# Designing a minibinder against a Sphingobacterium DUF7674 domain-containing protein

Target sequence: MKKLNQYRAGLFMVLHYREIRSEIRPLMRKHNFAGVLQAIVNHLRTLREEGNIDKICRHIRFLGRIYARGNHYVKYILENLFIRSLRGLERTSTNTEWGTIQQHLPLMFLSIYAEQKKGHVII

Starting binder: EMTIEEAVEKILMKDGDDEKEENKKLKKFLKKNYPEYAKEYFKDVDDEDAVDAIFDLILALLEIL

This is the structural model for those sequences.
């Protein structure tokens, strides 16, 4: 099966994240996939501040689909920018809101997130 | 004769088009070049779900082709 490279993943992000496509397109032209992911993470933070849990859930389901099909670089960027950002979403959400968000995260994302939280503990 | 990736890039990376115009162009391309797949994926799809159907079809074609 042919994996998605960062450019193909970025095209799907332009398709999906219509509110920020004017920000994403220049970053893609510069071949800056990490910048694209940072823009998406910033957008999710704005949606969290607005209380738009439904849109957050739709957007994170999309990232799960990209991760499943992405090459190692796409996966690496998602793990280090998106999954690592989940701490902020969890901290600023009620238990009910966070529970709803978790239902839309694939189990692999939750497993990676749990391991990342352990990695911040000094041994 | 453009590949699916080249056509999708041309449509999505063009400045100035709004979302509805992009979706119309993507549907037109997919219906013209992959009519049997487009018939199946766009069956009974509302405008609200159009982006997901377009994504699903493009992804399926990239995996097959």

All structures and binding effects here are computational predictions, not experimental measurements.

## Glu9 to Phe, Asp17 to Gln and Val51 to Phe

Together, these binder mutations were computed to be strongly negative for binding. In the starting design, the first baseline, Glu9 hydrogen-bonded to target Tyr7, Val51 lay against target Leu15, and loop residue Asp17 had no steady partner. The variant had no reliable docked structure, and no single mutation could be blamed.

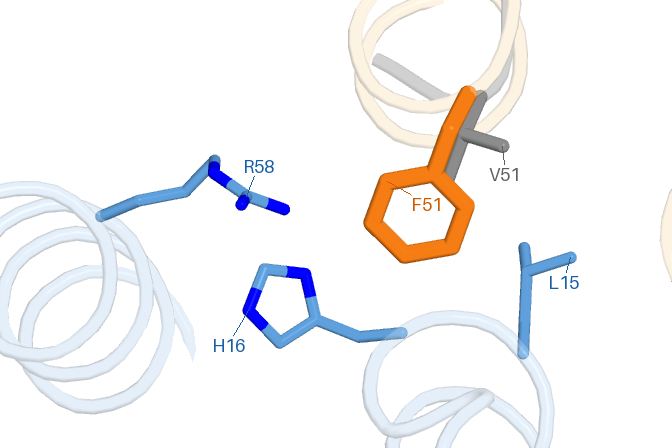
Val51 to Phe near target Leu15, His16 and Arg58, with the old side chain gray, the new one orange and target residues blue. Throughout, dashed lines are the polar contacts of just the one model drawn; the discussion ignores those that don't recur across predictions.

## Ile58 to Leu

Given Leu in place of Ile58, the binder was predicted to bind about as well as the baseline. Both isomers packed against target Phe12 from helix 4, suggesting some tolerance for hydrophobic shape. Ile58 stayed.

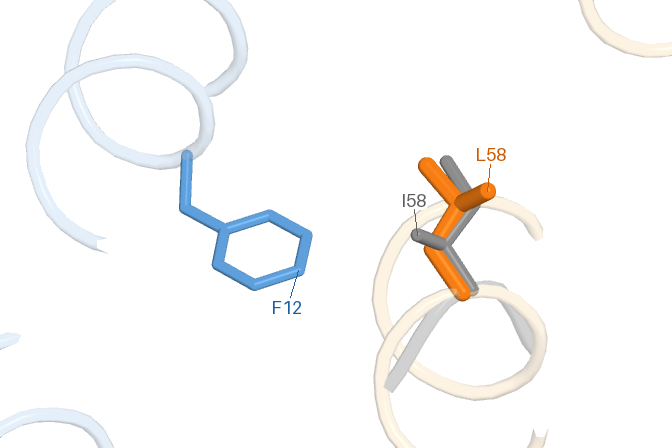
Ile58 to Leu beside target Phe12.

## Glu19 to His

For Glu19 to His, the predicted verdict was a gain. This helix 2 position gave up a salt bridge to target Arg18 but still packed against it, as a flat imidazole ring can. Binder Lys14 and Gly16 also gained backbone hydrogen bonds to target Arg25, so the benefit may have come partly from the neighboring loop. This variant became the baseline.

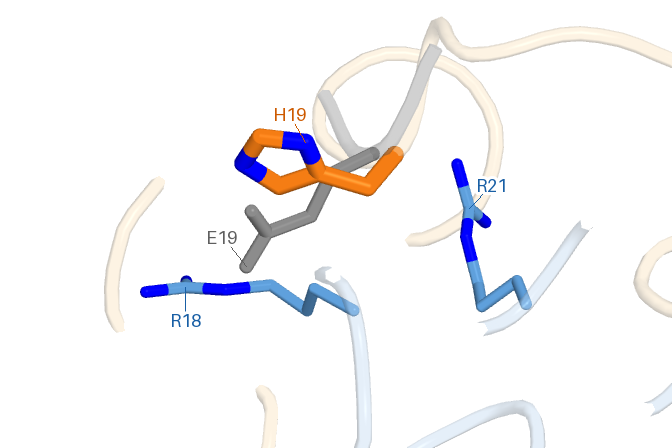
Glu19 to His with target Arg18 and Arg21.

## Glu9 to Val

The Glu9 to Val variant was expected to bind far less avidly than the baseline. Val still packed against target Tyr7 and Leu11 from helix 1, but could not keep the hydrogen bond to Tyr7. New contacts with target Val14 and Arg21 elsewhere did not compensate, suggesting that the polar tip of Glu9 mattered. The mutation was dropped.

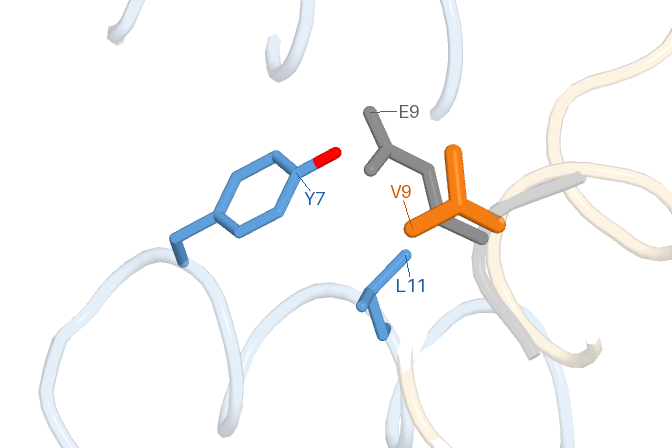
Glu9 to Val beside target Tyr7 and Leu11.

## Lys14 to Asp

Against the baseline, Lys14 to Asp was computed to be very unfavorable for binding and was discarded. Lys14 had hydrogen-bonded to target Arg25 through the backbone, and the variant could not be placed with confidence. Asp has the same backbone atoms, so that contact did not explain the result.

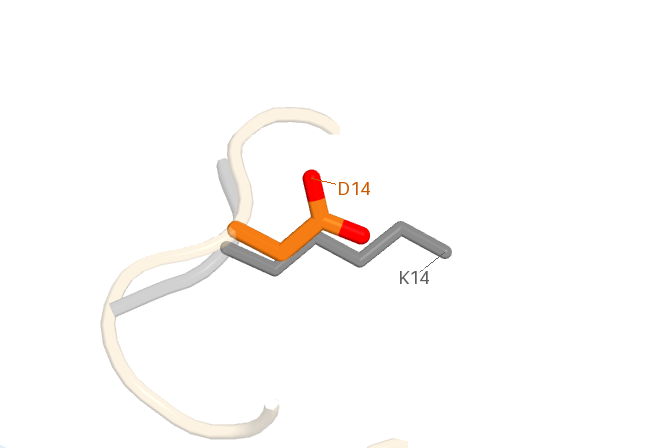
Lys14 to Asp, with no target residue close enough to draw.

## Phe55 to Leu

With Phe55 changed to Leu, the binder was predicted to bind much worse. From helix 4, the ring had contacted target Phe12, Phe62, Arg65 and Ile66. Leu kept the phenylalanine contacts and reached target Leu15, but lost Arg65 and Ile66. The smaller side chain probably could not span this patch, and Phe55 was retained.

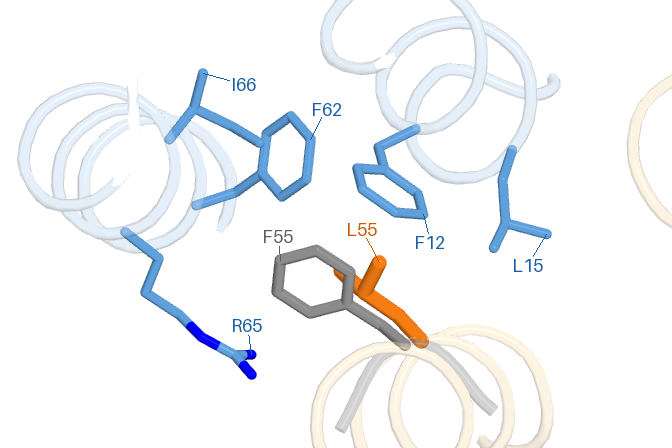
Phe55 to Leu among target Phe12, Leu15, Phe62, Arg65 and Ile66.

## Asp52 to Tyr

Asp52 to Tyr came out as a large predicted loss. Asp52, on helix 4, had formed a salt bridge with target Arg58, and the variant had no dependable binding mode. Replacing a small acid with a bulky neutral ring may have suited this basic surface poorly. The baseline stood.

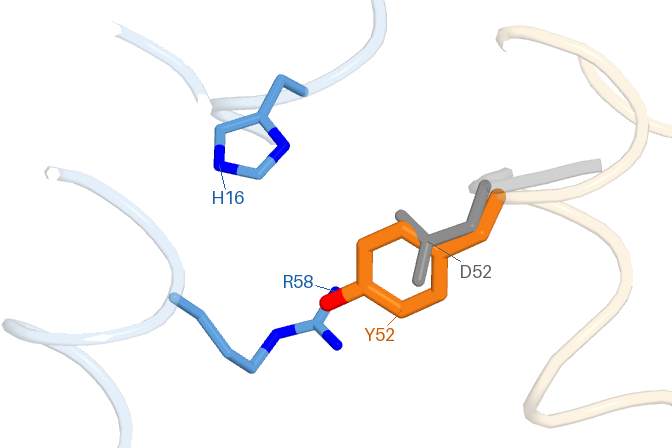
Asp52 to Tyr, laid onto the earlier design's pose, near target His16 and Arg58.

## Met13 to Leu

The Met13 to Leu variant was predicted to bind far more weakly than the baseline and was set aside. Met13, on helix 1, had packed against target Leu11, Arg25 and Met28, with a backbone hydrogen bond to Arg29. The variant's placement was uncertain, but the shorter, branched Leu plausibly could not follow the path of a flexible Met.

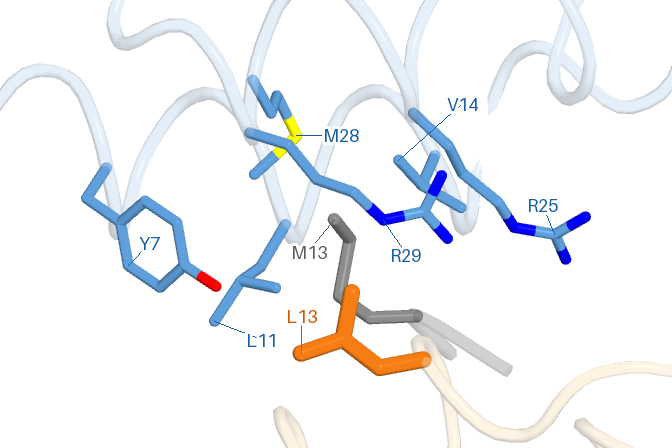
Met13 to Leu, laid onto the earlier design's pose, near target Leu11, Arg25, Met28 and Arg29.

## Glu22 to Gln, Phe55 to Lys and Glu63 to Lys

This combination was computed to be heavily detrimental to binding and was rejected. Glu22 had formed salt bridges with target Arg21 and Arg25, Glu63 had paired with target Arg69, and Phe55 had covered the patch around target Phe12. No credible complex emerged. Removing acids and adding lysines opposite arginines probably hurt, though the individual effects were not separable.

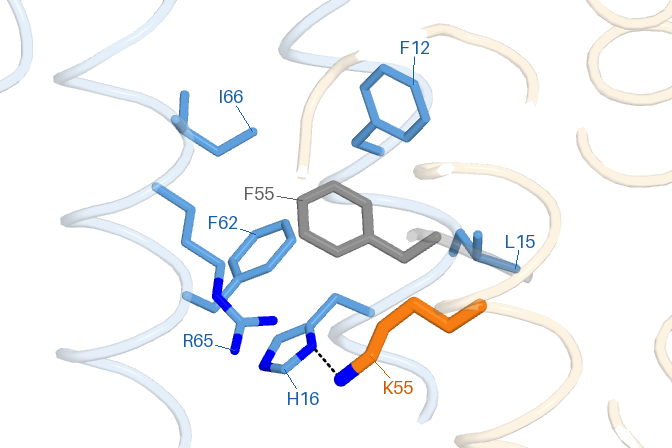
Phe55 to Lys among target Phe12, Leu15, Phe62, Arg65 and Ile66.

## Glu22 to Phe

Given Phe in place of Glu22, the binder was expected to bind much more poorly, so Glu22 stayed. The variant did not dock convincingly. A neutral ring on helix 2 could not reproduce the salt bridges to target Arg21 and Arg25, which suggested a need for negative charge here.

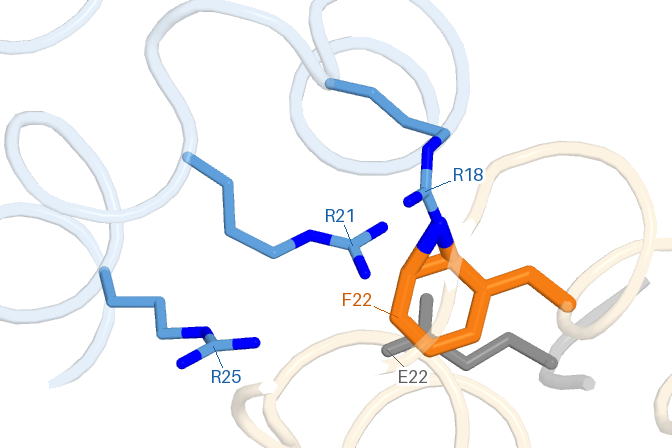
Glu22 to Phe near target Arg18, Arg21 and Arg25.

## Asp17 to Asn

The predicted verdict on Asp17 to Asn was neutral. Asp only grazed target Arg21 from the loop, and Asn only grazed Arg21 and Arg25. A charge so loosely engaged apparently contributed little. The baseline was unchanged.

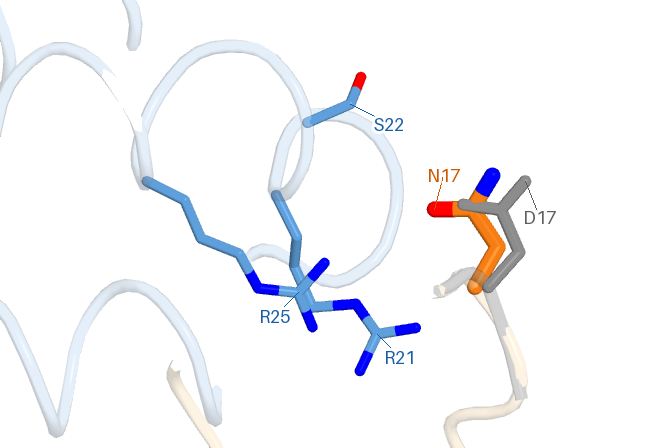
Asp17 to Asn near target Arg21, Ser22 and Arg25.

## Val8 to Tyr

The Val8 to Tyr variant was modelled as binding far less tightly than the baseline and was not kept. Val8, on helix 1, had made only marginal contact with target Leu11, and the variant yielded no trustworthy complex. The large ring may have crowded the interface or the binder's own helices.

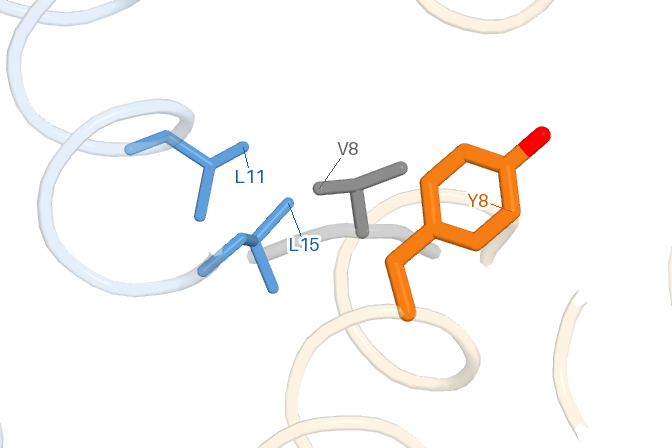
Val8 to Tyr near target Leu11 and Leu15.

## Asp15 to Glu, Asp52 to Glu and Leu62 to Phe

Computed against the baseline, this set was positive for binding and was carried forward. Glu15 preserved the loop's salt bridge to target Arg29, while Glu52 lost the bridge to target Arg58 and merely brushed Arg65. On helix 4, Leu62 had packed only against target Phe12; the binder's new Phe62 also reached target Leu4 and Arg8, with a backbone hydrogen bond to Arg8. Binder Leu65 gained a backbone hydrogen bond to target Lys2. The ring's wider coverage was a plausible contributor, but no variant isolated it.

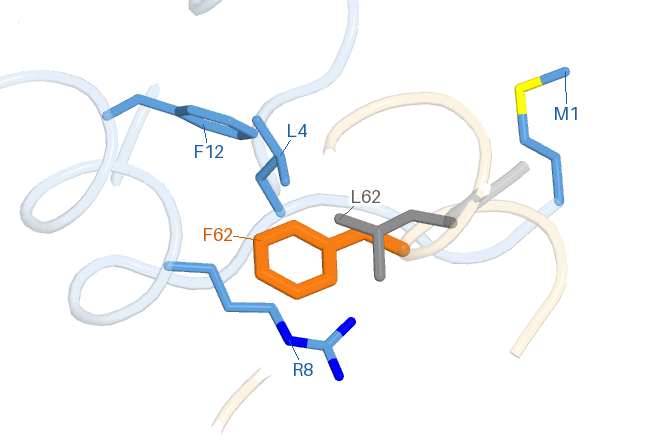
Leu62 to Phe with target Met1, Leu4, Arg8 and Phe12.

## Leu12 to Asp, Lys14 to Asp and Glu63 to Gln

With these mutations, the binder was predicted to bind far worse, and the baseline stood. Leu12 had packed against target Leu15, both Leu12 and Lys14 had made backbone hydrogen bonds to target Arg25, and Glu63 had paired with target Arg69. The variant's position on the target was unresolved. Charge at a hydrophobic contact and a lost salt bridge could both have hurt, but Asp14 alone had already been damaging.

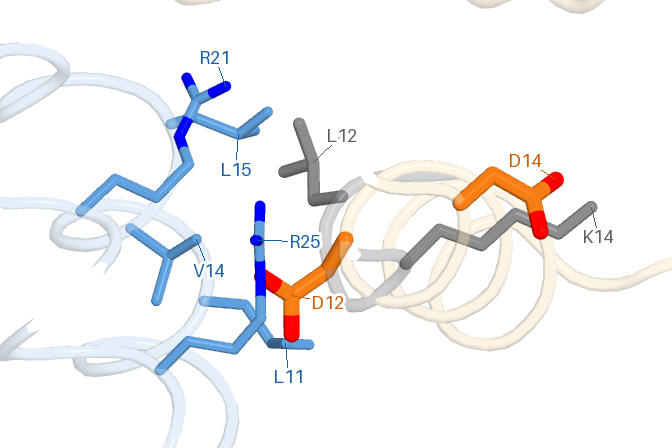
Leu12 to Asp and Lys14 to Asp near target Leu11, Val14, Leu15, Arg21 and Arg25.

## Leu65 to His

Leu65 to His registered as a predicted gain and became the baseline. The binder's C-terminal residue kept its backbone hydrogen bond to target Lys2. Farther away, binder Glu15 added a salt bridge to target Arg25, while Lys14 lost its backbone bond to that residue. The local contacts offered no clear explanation for the improvement.

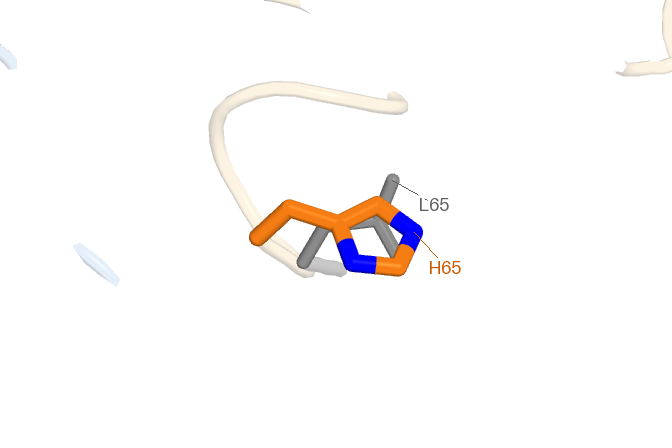
Leu65 to His, with no target residue close enough to draw.

## Lys14 to Asp on the current baseline

In this background, the Lys14 to Asp variant was expected to bind less avidly than the baseline, a milder penalty than before. Lys14 had only skimmed target Arg25, whereas Asp14 made a backbone hydrogen bond to it, and binder His19 gained a hydrogen bond to target Arg21. However, Glu15 lost its bridge to Arg25. Asp may have disturbed the loop's conformation in both backgrounds, and Lys14 stayed.

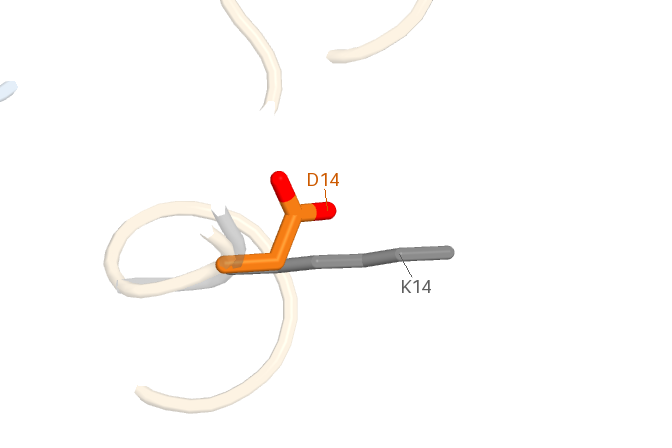
Lys14 to Asp, with no target residue near enough to be shown.

## Glu22 to Arg

Glu22 to Arg was computed to be sharply negative for binding and was rejected. Salt bridges to target Arg21 and Arg25 gave way to a positive charge close to Arg21. Binder Lys14 regained its backbone bond to Arg25, but binder Val8 and Phe62 lost their packing against target Leu11 and Leu4, respectively. As with Phe, losing the acid probably hurt, here compounded by repulsion.

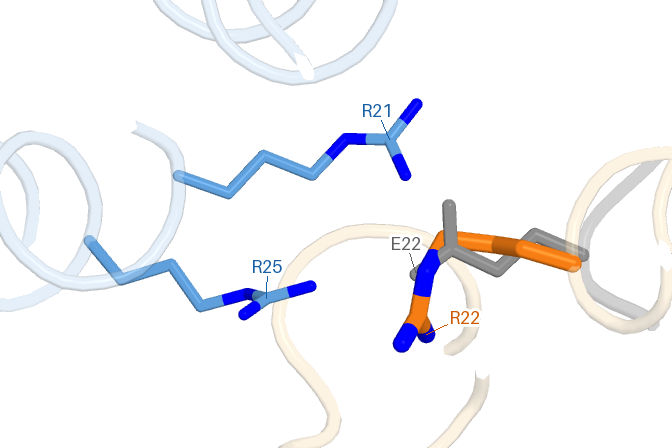
Glu22 to Arg facing target Arg21 and Arg25.

## The final design and what the target favors

The best design carried Asp15 to Glu, Glu19 to His, Asp52 to Glu, Leu62 to Phe and Leu65 to His. It was predicted to bind far better than the start, with a confidently modelled interface.

Final binder: EMTIEEAVEKILMKEGDDHKEENKKLKKFLKKNYPEYAKEYFKDVDDEDAVEAIFDLILALFEIH

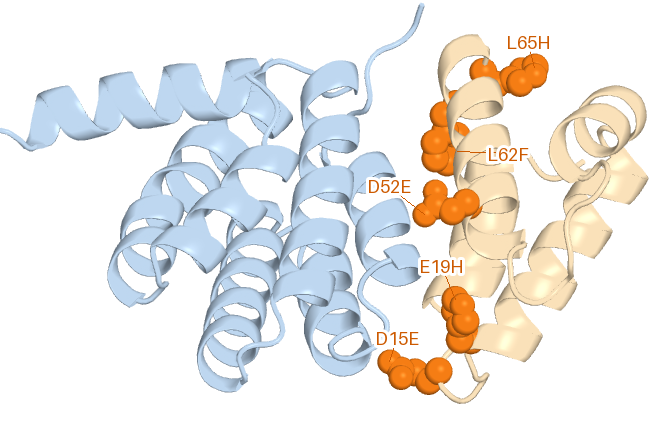
The final complex, with the target pale blue, the binder pale orange and side chains that differ from the start as orange spheres.

The predictions favored hydrophobic packing combined with acids facing the target's arginines. Binder Phe55, Ile58, Leu59 and Phe62 gathered around target Phe12, with an aromatic ring preferred at 55 and either Ile or Leu accepted at 58. Binder Val8, Leu12 and Met13 covered target Leu11, with Val preferred over Tyr at 8 and Met over Leu at 13.

Among polar positions, the predictions most clearly favored Glu9 for target Tyr7 and Glu22 for target Arg21 and Arg25. In the final model, binder Glu5 also paired with target Arg8, Glu15 with Arg25 and Arg29, Glu52 and Asp56 with Arg65, and Glu63 with Arg69. Not every arginine needed an acid, since His19 was favored beside target Arg18. His was also preferred over Leu at the binder's C-terminus.

The changes to avoid, according to the predictions, were removing the acid at binder positions 9 or 22, placing Tyr at 8 or 52, putting Leu at 13 or 55, and introducing Asp at 14.